# Designing a minibinder against a GYD domain-containing protein

The target is a GYD domain-containing protein from Chloroflexota.

Target sequence: MMATYLVLVKMTGGGAGVDSEPMKDAIAGGAPKSRKLIEQHGGKLIEIYLTMGQFDGAAIVEFPDDLSCTQAMLAWSEFGVHTETLRAYPEEEWGAIAAGI

Starting binder sequence: SPRSSFDLRDEEPLRRLAEIMRSVAAAYGIGPSSPEMREIFVSNLRDFFSEEVARQIEREVLRRA

The predicted pose of the binder on its target:
Amino acid sequence: MMATYLVLVKMTGGGAGVDSEPMKDAIAGGAPKSRKLIEQHGGKLIEIYLTMGQFDGAAIVEFPDDLSCTQAMLAWSEFGVHTETLRAYPEEEWGAIAAGI
Amino acid sequence: SPRSSFDLRDEEPLRRLAEIMRSVAAAYGIGPSSPEMREIFVSNLRDFFSEEVARQIEREVLRRA
């Protein structure tokens, strides 16, 4: 069974990240790289967005467990991003969550 | 409790995190035990685990990094 996560992304630079690449190139390459990394860690990219404001991106992802998601997000930081990840529950799961309380 | 979601006796996840930590540290040109690397690592762990569990994981991973 897969768990759902909401991931908020900030580009911080450093590591193997894009130094001063034009915005167009960063946008064009972002989703394929993210999908590959997520899949390498046993996850699935559901949706990804370029965002404006405090964050530069957002993604809805699925992973088998918190540990695989942790490993993926730590690995992602290699490319000069910071993530803030929230375990998320689609509306259809809310009944089960309420019952478990 | 957060402790029930991560078994610190399971060697494989700790080894895997240490491998990832070393790869990230190398990409940043910093040591795996440096304050900078620890901040990246702990910041990621806090999204998933309590602060106490995150520190326990960090300690065990650093022993292996």

Nothing here is measured in a lab: structures and effects alike are computed predictions.

1. Is the binder's P13A, R15D, R63K variant affinity-enhancing, affinity-reducing or neutral? Affinity-enhancing, by prediction. P13, in the first helix, rests against the target's L67, while alanine only grazes target L67 and Q71. Positions 15 and 63 make no lasting contact before or after. Alanine may suit the helix better, but the contacts don't explain the gain. All three replacements enter the running best.

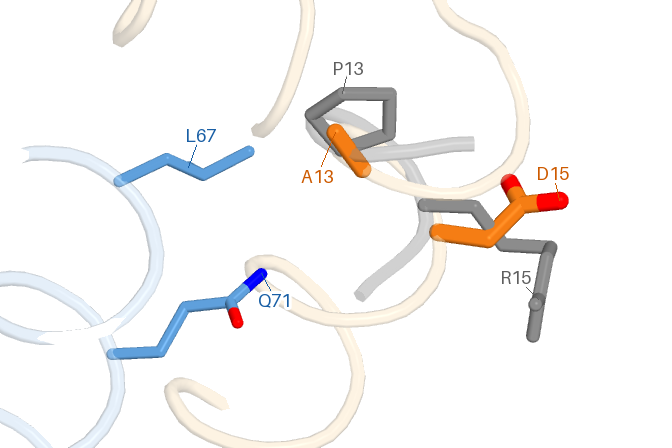
P13A and R15D, with old side chains gray, new ones orange, and target L67 and Q71 blue. Each close-up shows one of several predicted models, with close polar atoms joined by dashes; the description keeps to bonds found in a majority of the models.

2. Does the A13I, R16A variant at least match the running best? No, it is predicted to fall far short. Isoleucine sits more fully against target L67, but alanine gives up R16's hydrogen bond to target H41, and binder S4 lets go of target D66. The lost polar contacts may outweigh the added packing. Neither replacement is kept.

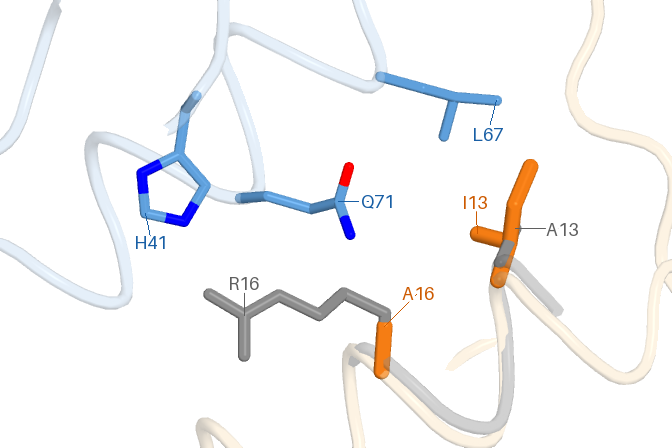
A13I and R16A with target H41, L67 and Q71.

3. Does the L45V, F49Y variant hold the target more tightly? In the model, yes. In the second helix, valine settles against target T70, which leucine only brushed. Tyrosine meets target D66 and hydrogen-bonds to the backbone of target L67, something phenylalanine's side chain cannot do without a hydroxyl. Binder N44 also gains a bond to target T83. Either replacement could be responsible, and both carry forward.

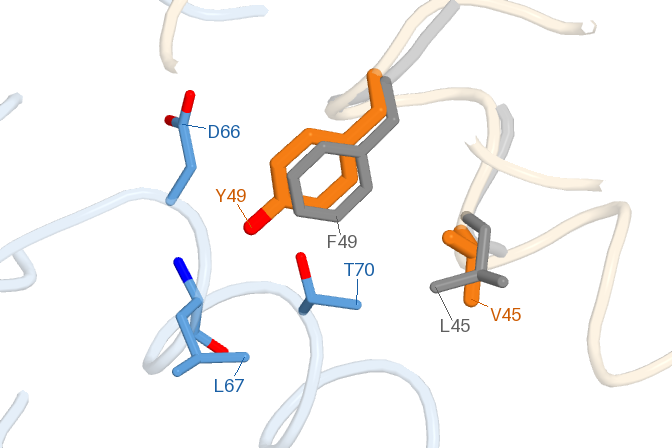
F49Y and L45V with target D66, L67 and T70.

4. Do N44E and E58Y do anything to binding? Yes, they are predicted to strengthen it. N44 touches target L74 and bonds to T83. Glutamate keeps both contacts, reaches target S77 and H82, and adds hydrogen bonds to H82 and the T83 backbone. Its longer reach probably helps, since binder position 58 has no steady contact, though the two aren't tested separately. Both join the running best.

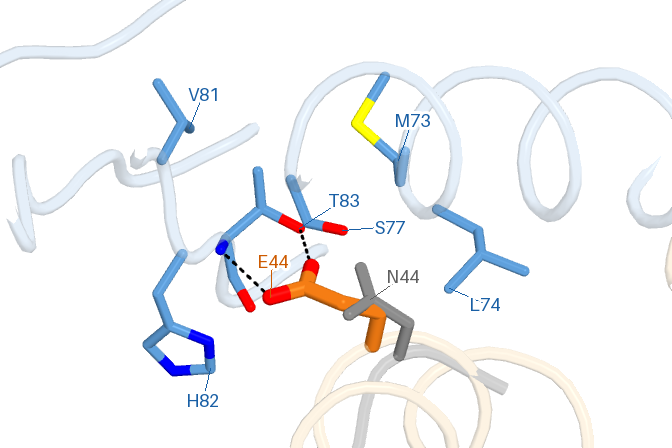
N44E with target L74, S77, H82 and T83.

5. Which way does binding move with L17S, V24Y and E44L? Sharply downward, by prediction. Serine swaps packing for a hydrogen bond at target Q71, and tyrosine touches target S77 as well as E78. Leucine stays against target L74 but loses all of E44's hydrogen bonds to target H82 and T83. That is a plausible cost, although any of the three may contribute. The variant is dropped.

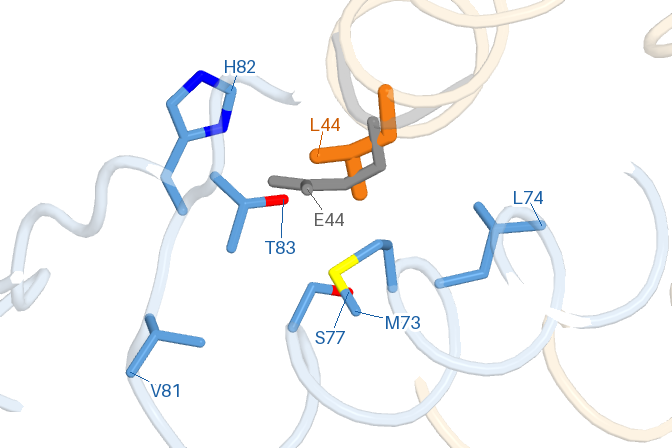
E44L with target L74, S77, H82 and T83.

6. Do Y28L and E44N impair binding? Yes, modelled binding is impaired. Y28 lies against target G14, G15 and E78 and bonds to the S77 backbone, whereas leucine merely skims them. Returning to asparagine forfeits the bonds to target H82 and the T83 backbone. Both losses probably matter, and the running best stands.

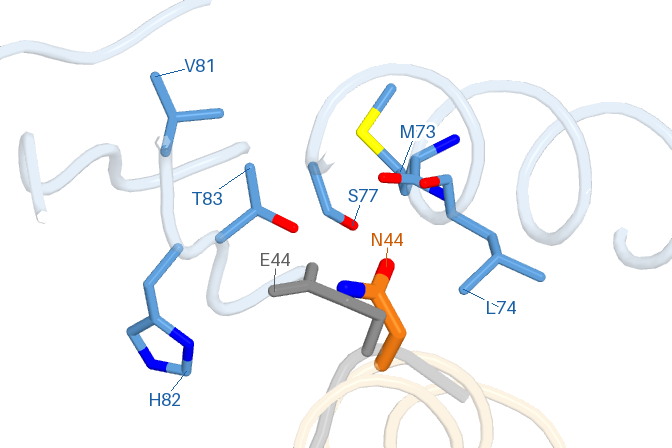
E44N with target M73, L74, H82 and T83.

7. Does the S4A, R16N variant enhance affinity, reduce it or leave it alone? It is computed to be neutral and is not adopted. Alanine still touches target D66 but lacks serine's hydrogen bond. R16, which in the running best leans on target Q71, becomes an asparagine that hardly reaches it. Neither interaction seems essential here, nor does the bond from binder S1 to target Y89, which also disappears.

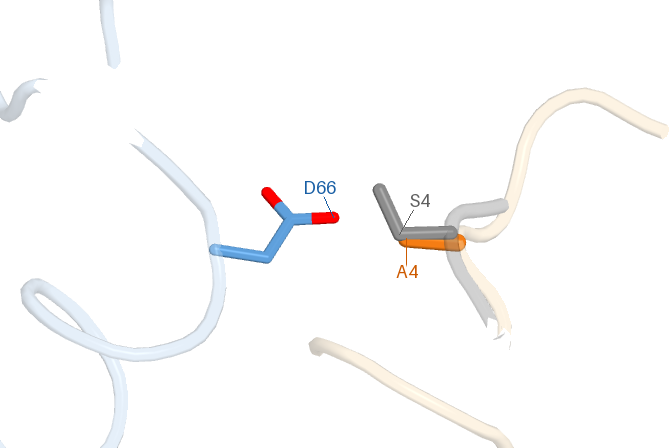
S4A with target D66.

8. Is the V24T, D47N variant at least as good as the running best? No, its predicted binding falls short. Threonine touches target E78 as valine does. Asparagine keeps D47's bond to the backbone of target T85 but leaves E84, while binder F48 shifts from target T70 toward L86 and R87. The cost may lie in that rearrangement or in added polarity at position 24. Neither replacement stays.

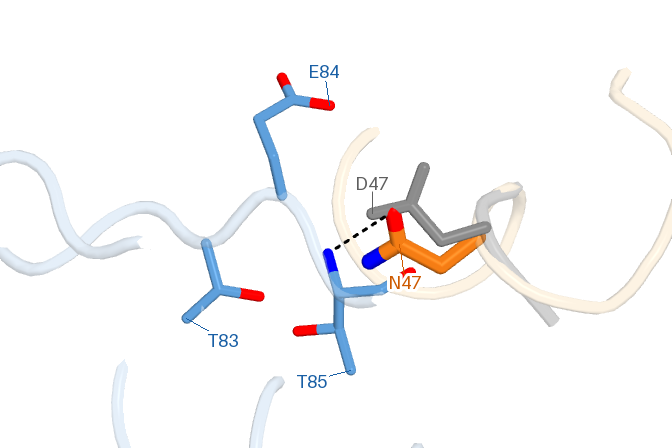
D47N with target T83, E84 and T85.

9. Does the A27T, E44Q variant grip the target more tightly? Seemingly not; its modelled grip stays similar. Threonine adds a contact with target A16 and a hydrogen bond to target E78. Glutamine preserves E44's bonds to target H82 and T83, suggesting that hydrogen bonding matters more here than negative charge. The running best is unchanged.

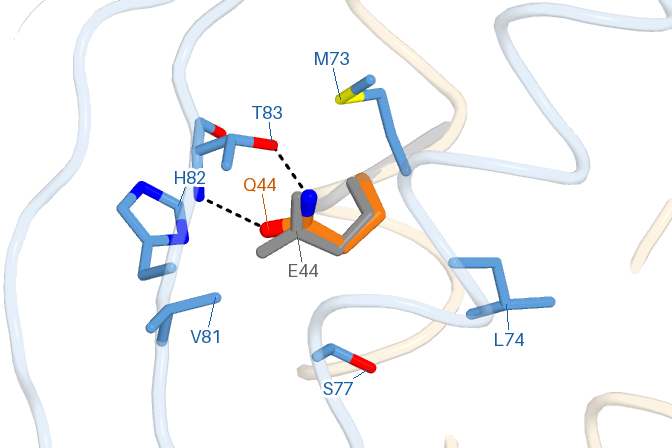
E44Q with target L74, S77, H82 and T83.

10. Do I20Y and A27R affect binding at all? Yes, they are predicted to weaken it greatly. Tyrosine keeps I20's contacts with target Q71, L74 and A75 and adds a bond to target H41. Arginine retains A27's contact with target E78 but loses G15. Elsewhere, binder F6 and R16 lose their packing, and binder D47 sits near the like-charged target E84. The bulkier side chains may unsettle the fit, and both are discarded.

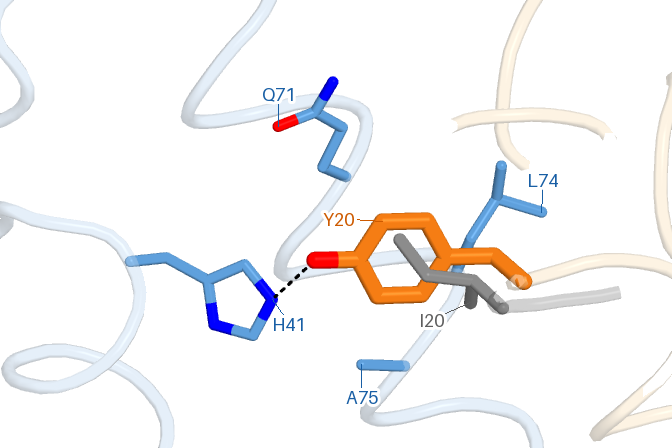
I20Y with target H41, Q71, L74 and A75.

11. In which direction do P2N and E44H shift binding? In neither, by prediction. Position 2, in a binder loop, has no stable contact either way. Histidine loses some of glutamate's interactions but still touches target S77 and H82 and bonds to the T83 backbone, which may be enough. The running best stays.

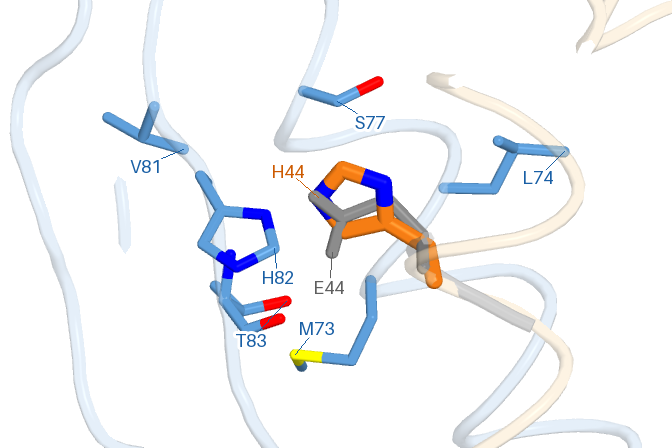
E44H with target L74, S77, H82 and T83.

12. Does the S23R, Y28S, F41W variant harm binding? Yes, predicted binding suffers badly. Despite its positive charge, arginine barely reaches target E78, to which S23 was hydrogen-bonded. Serine at 28 loses all of tyrosine's contacts, while tryptophan stays on target L74 as F41 did. Uncovering the target's G14 and G15 loop is probably part of the cost. Nothing carries forward.

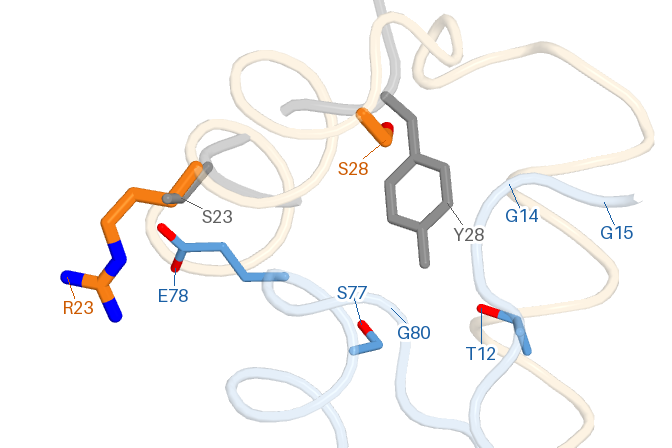
Y28S and S23R with target G14, G15, S77 and E78.

13. How should the Y28H, D47Q variant be classed for affinity? As neutral, in the model. Histidine gives up target E78 but still covers G14 and G15, bonding to the backbones of G15 and S77. A flat, polar ring may suit these glycines, whose lack of side chains leaves the backbone accessible. Glutamine keeps D47's contacts and adds a bond to target E84. The running best is retained.

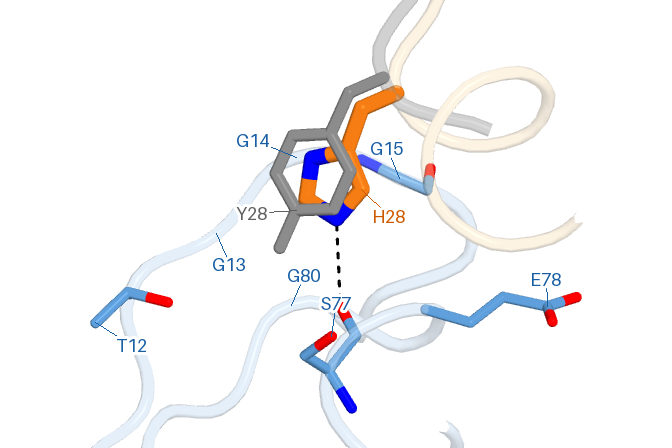
Y28H with target G14, G15, S77 and E78.

14. Does the F41I, S43T, E44K variant clear the bar set by the running best? No, it is predicted to bind less well and is set aside. Isoleucine still meets target L74, and threonine loses only S43's faint contacts with target H82 and T83. Lysine lies along target M73, L74 and T83 without any of glutamate's hydrogen bonds, a likely contributor to the decline.

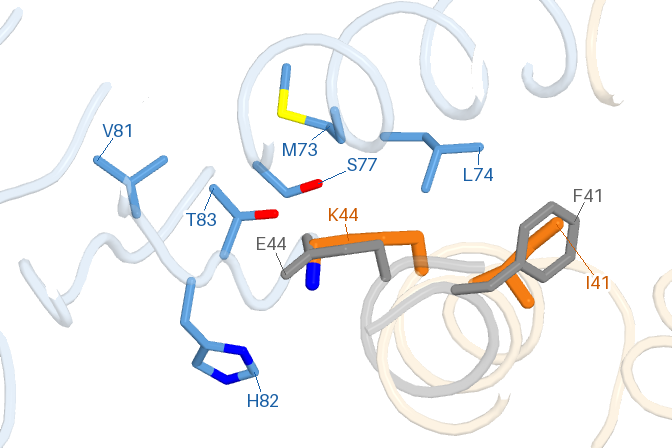
E44K and F41I with target M73, L74, H82 and T83.

15. Does the F6W, S43R variant hold on more firmly? Apparently not; its computed hold is about the same. Tryptophan takes over F6's contact with target L67, and arginine rests on target H82, which serine only grazed. Binder Y49, however, loses its bond to the backbone of target L67. Gains and losses may cancel, and neither replacement is adopted.

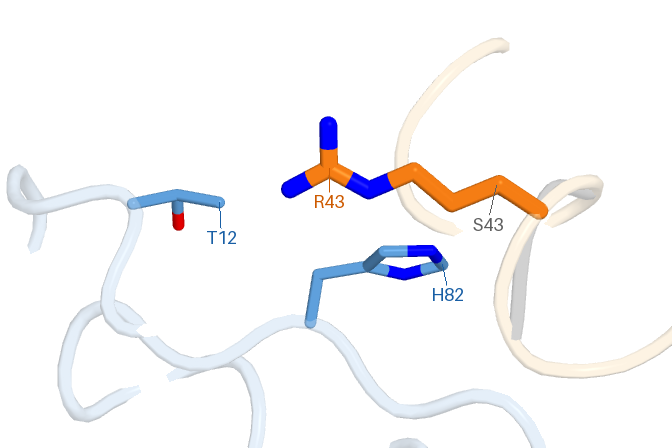
S43R with target T12 and H82.

16. Do S4K and V24H make any difference to binding? Yes, they weaken it in the model. Lysine loses S4's bond to target D66, although variant 7 tolerates that loss. Histidine stays on target E78 and adds a bond to S77, yet binder A27 leaves target G15 and binder F48 leaves target D66. A larger residue at 24 may disturb the fit. Neither replacement is kept.

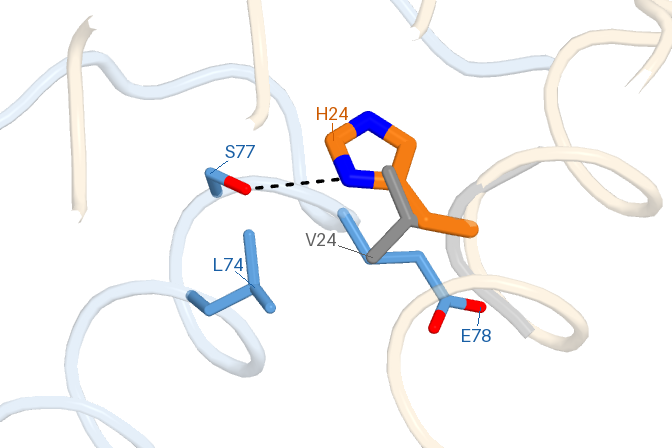
V24H with target L74, S77 and E78.

17. Which way does binding go with A27T and F41R? Steeply downward, by prediction. Threonine makes the same added contacts as in the neutral variant 9, so suspicion falls on F41R. Arginine still touches target L74 and adds a bond to S77, but binder E44 loses its packing against target S77 and H82. A charge beside the target's hydrophobic L74 is plausibly costly. The running best stands.

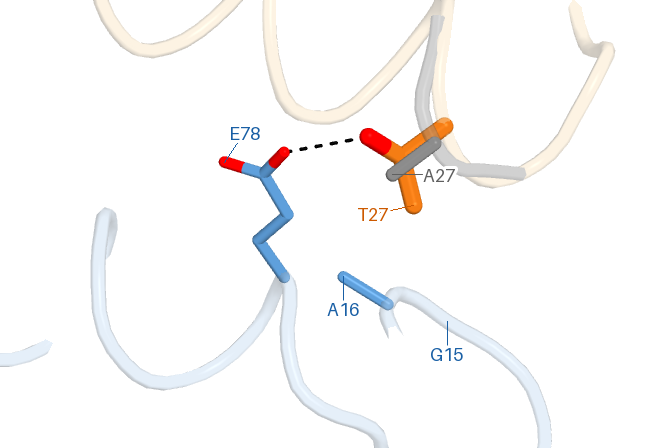
A27T with target G15, A16 and E78.

18. Do A13M and Y28V impair binding? Yes, predicted binding is impaired, and the variant is dropped. Methionine touches target L67, as alanine does in the running best. Valine only brushes target S77, losing tyrosine's backbone bond and its cover over the glycine loop, which probably hurts. Binder L17 and A27 also part from target Q71 and G15, respectively.

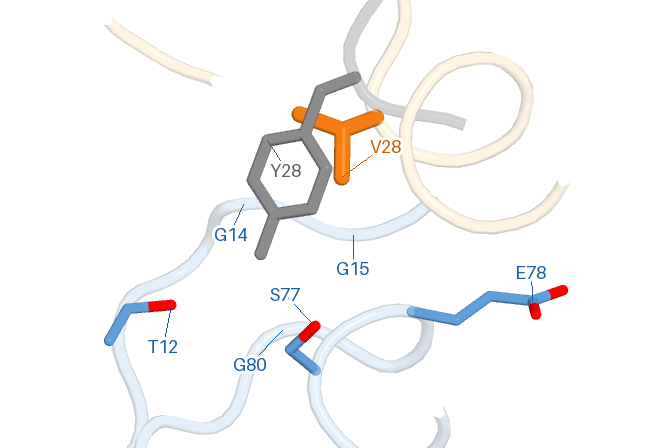
Y28V with target G14, G15, S77 and E78.

Which design comes out best overall? Variant 4, which carries P13A, R15D, N44E, L45V, F49Y, E58Y and R63K. It is predicted to bind far better than the start, with a confidently modelled interface.

Final binder sequence: SPRSSFDLRDEEALDRLAEIMRSVAAAYGIGPSSPEMREIFVSEVRDFYSEEVARQIYREVLKRA

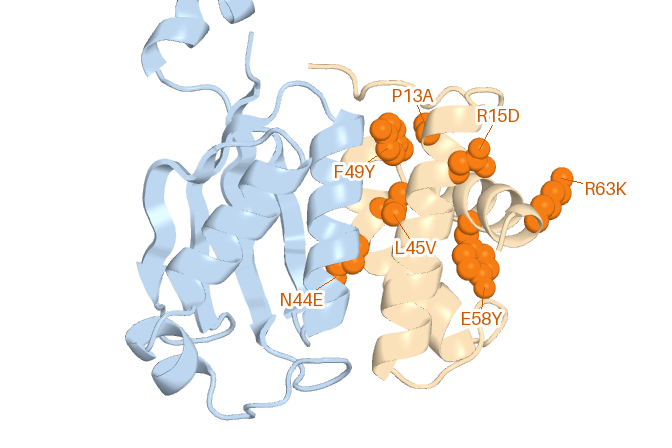
The final complex, with the target pale blue, the binder pale orange, and side chains that differ from the start as orange spheres.

What does this target want from a binder? The predictions favor two hydrogen-bonding anchors. Binder position 44 does best with a polar side chain that reaches target H82 and bonds to the T83 backbone: glutamate, with glutamine or histidine tolerated. Position 28 favors a ring, tyrosine or histidine, that covers target G14 and G15 and bonds to the S77 backbone.

Around these, the favored design packs binder I20 and F41 against target L74, V24 against target E78, and V45 and F48 against target T70. Binder Y49 bonds to the backbone of target L67, and aspartate or glutamine at 47 touches target E84 while bonding to the T85 backbone.

What is best avoided? The predictions disfavor variants with leucine, lysine or asparagine at binder position 44, small or aliphatic residues at 28, bulky or polar ones at 24, tyrosine at 20 paired with arginine at 27, or any tested departure from F41. Because replacements always come in groups, these preferences are inferences. An added hydrogen bond is no guarantee either: several variants gain one, lose contacts elsewhere and are predicted to bind worse.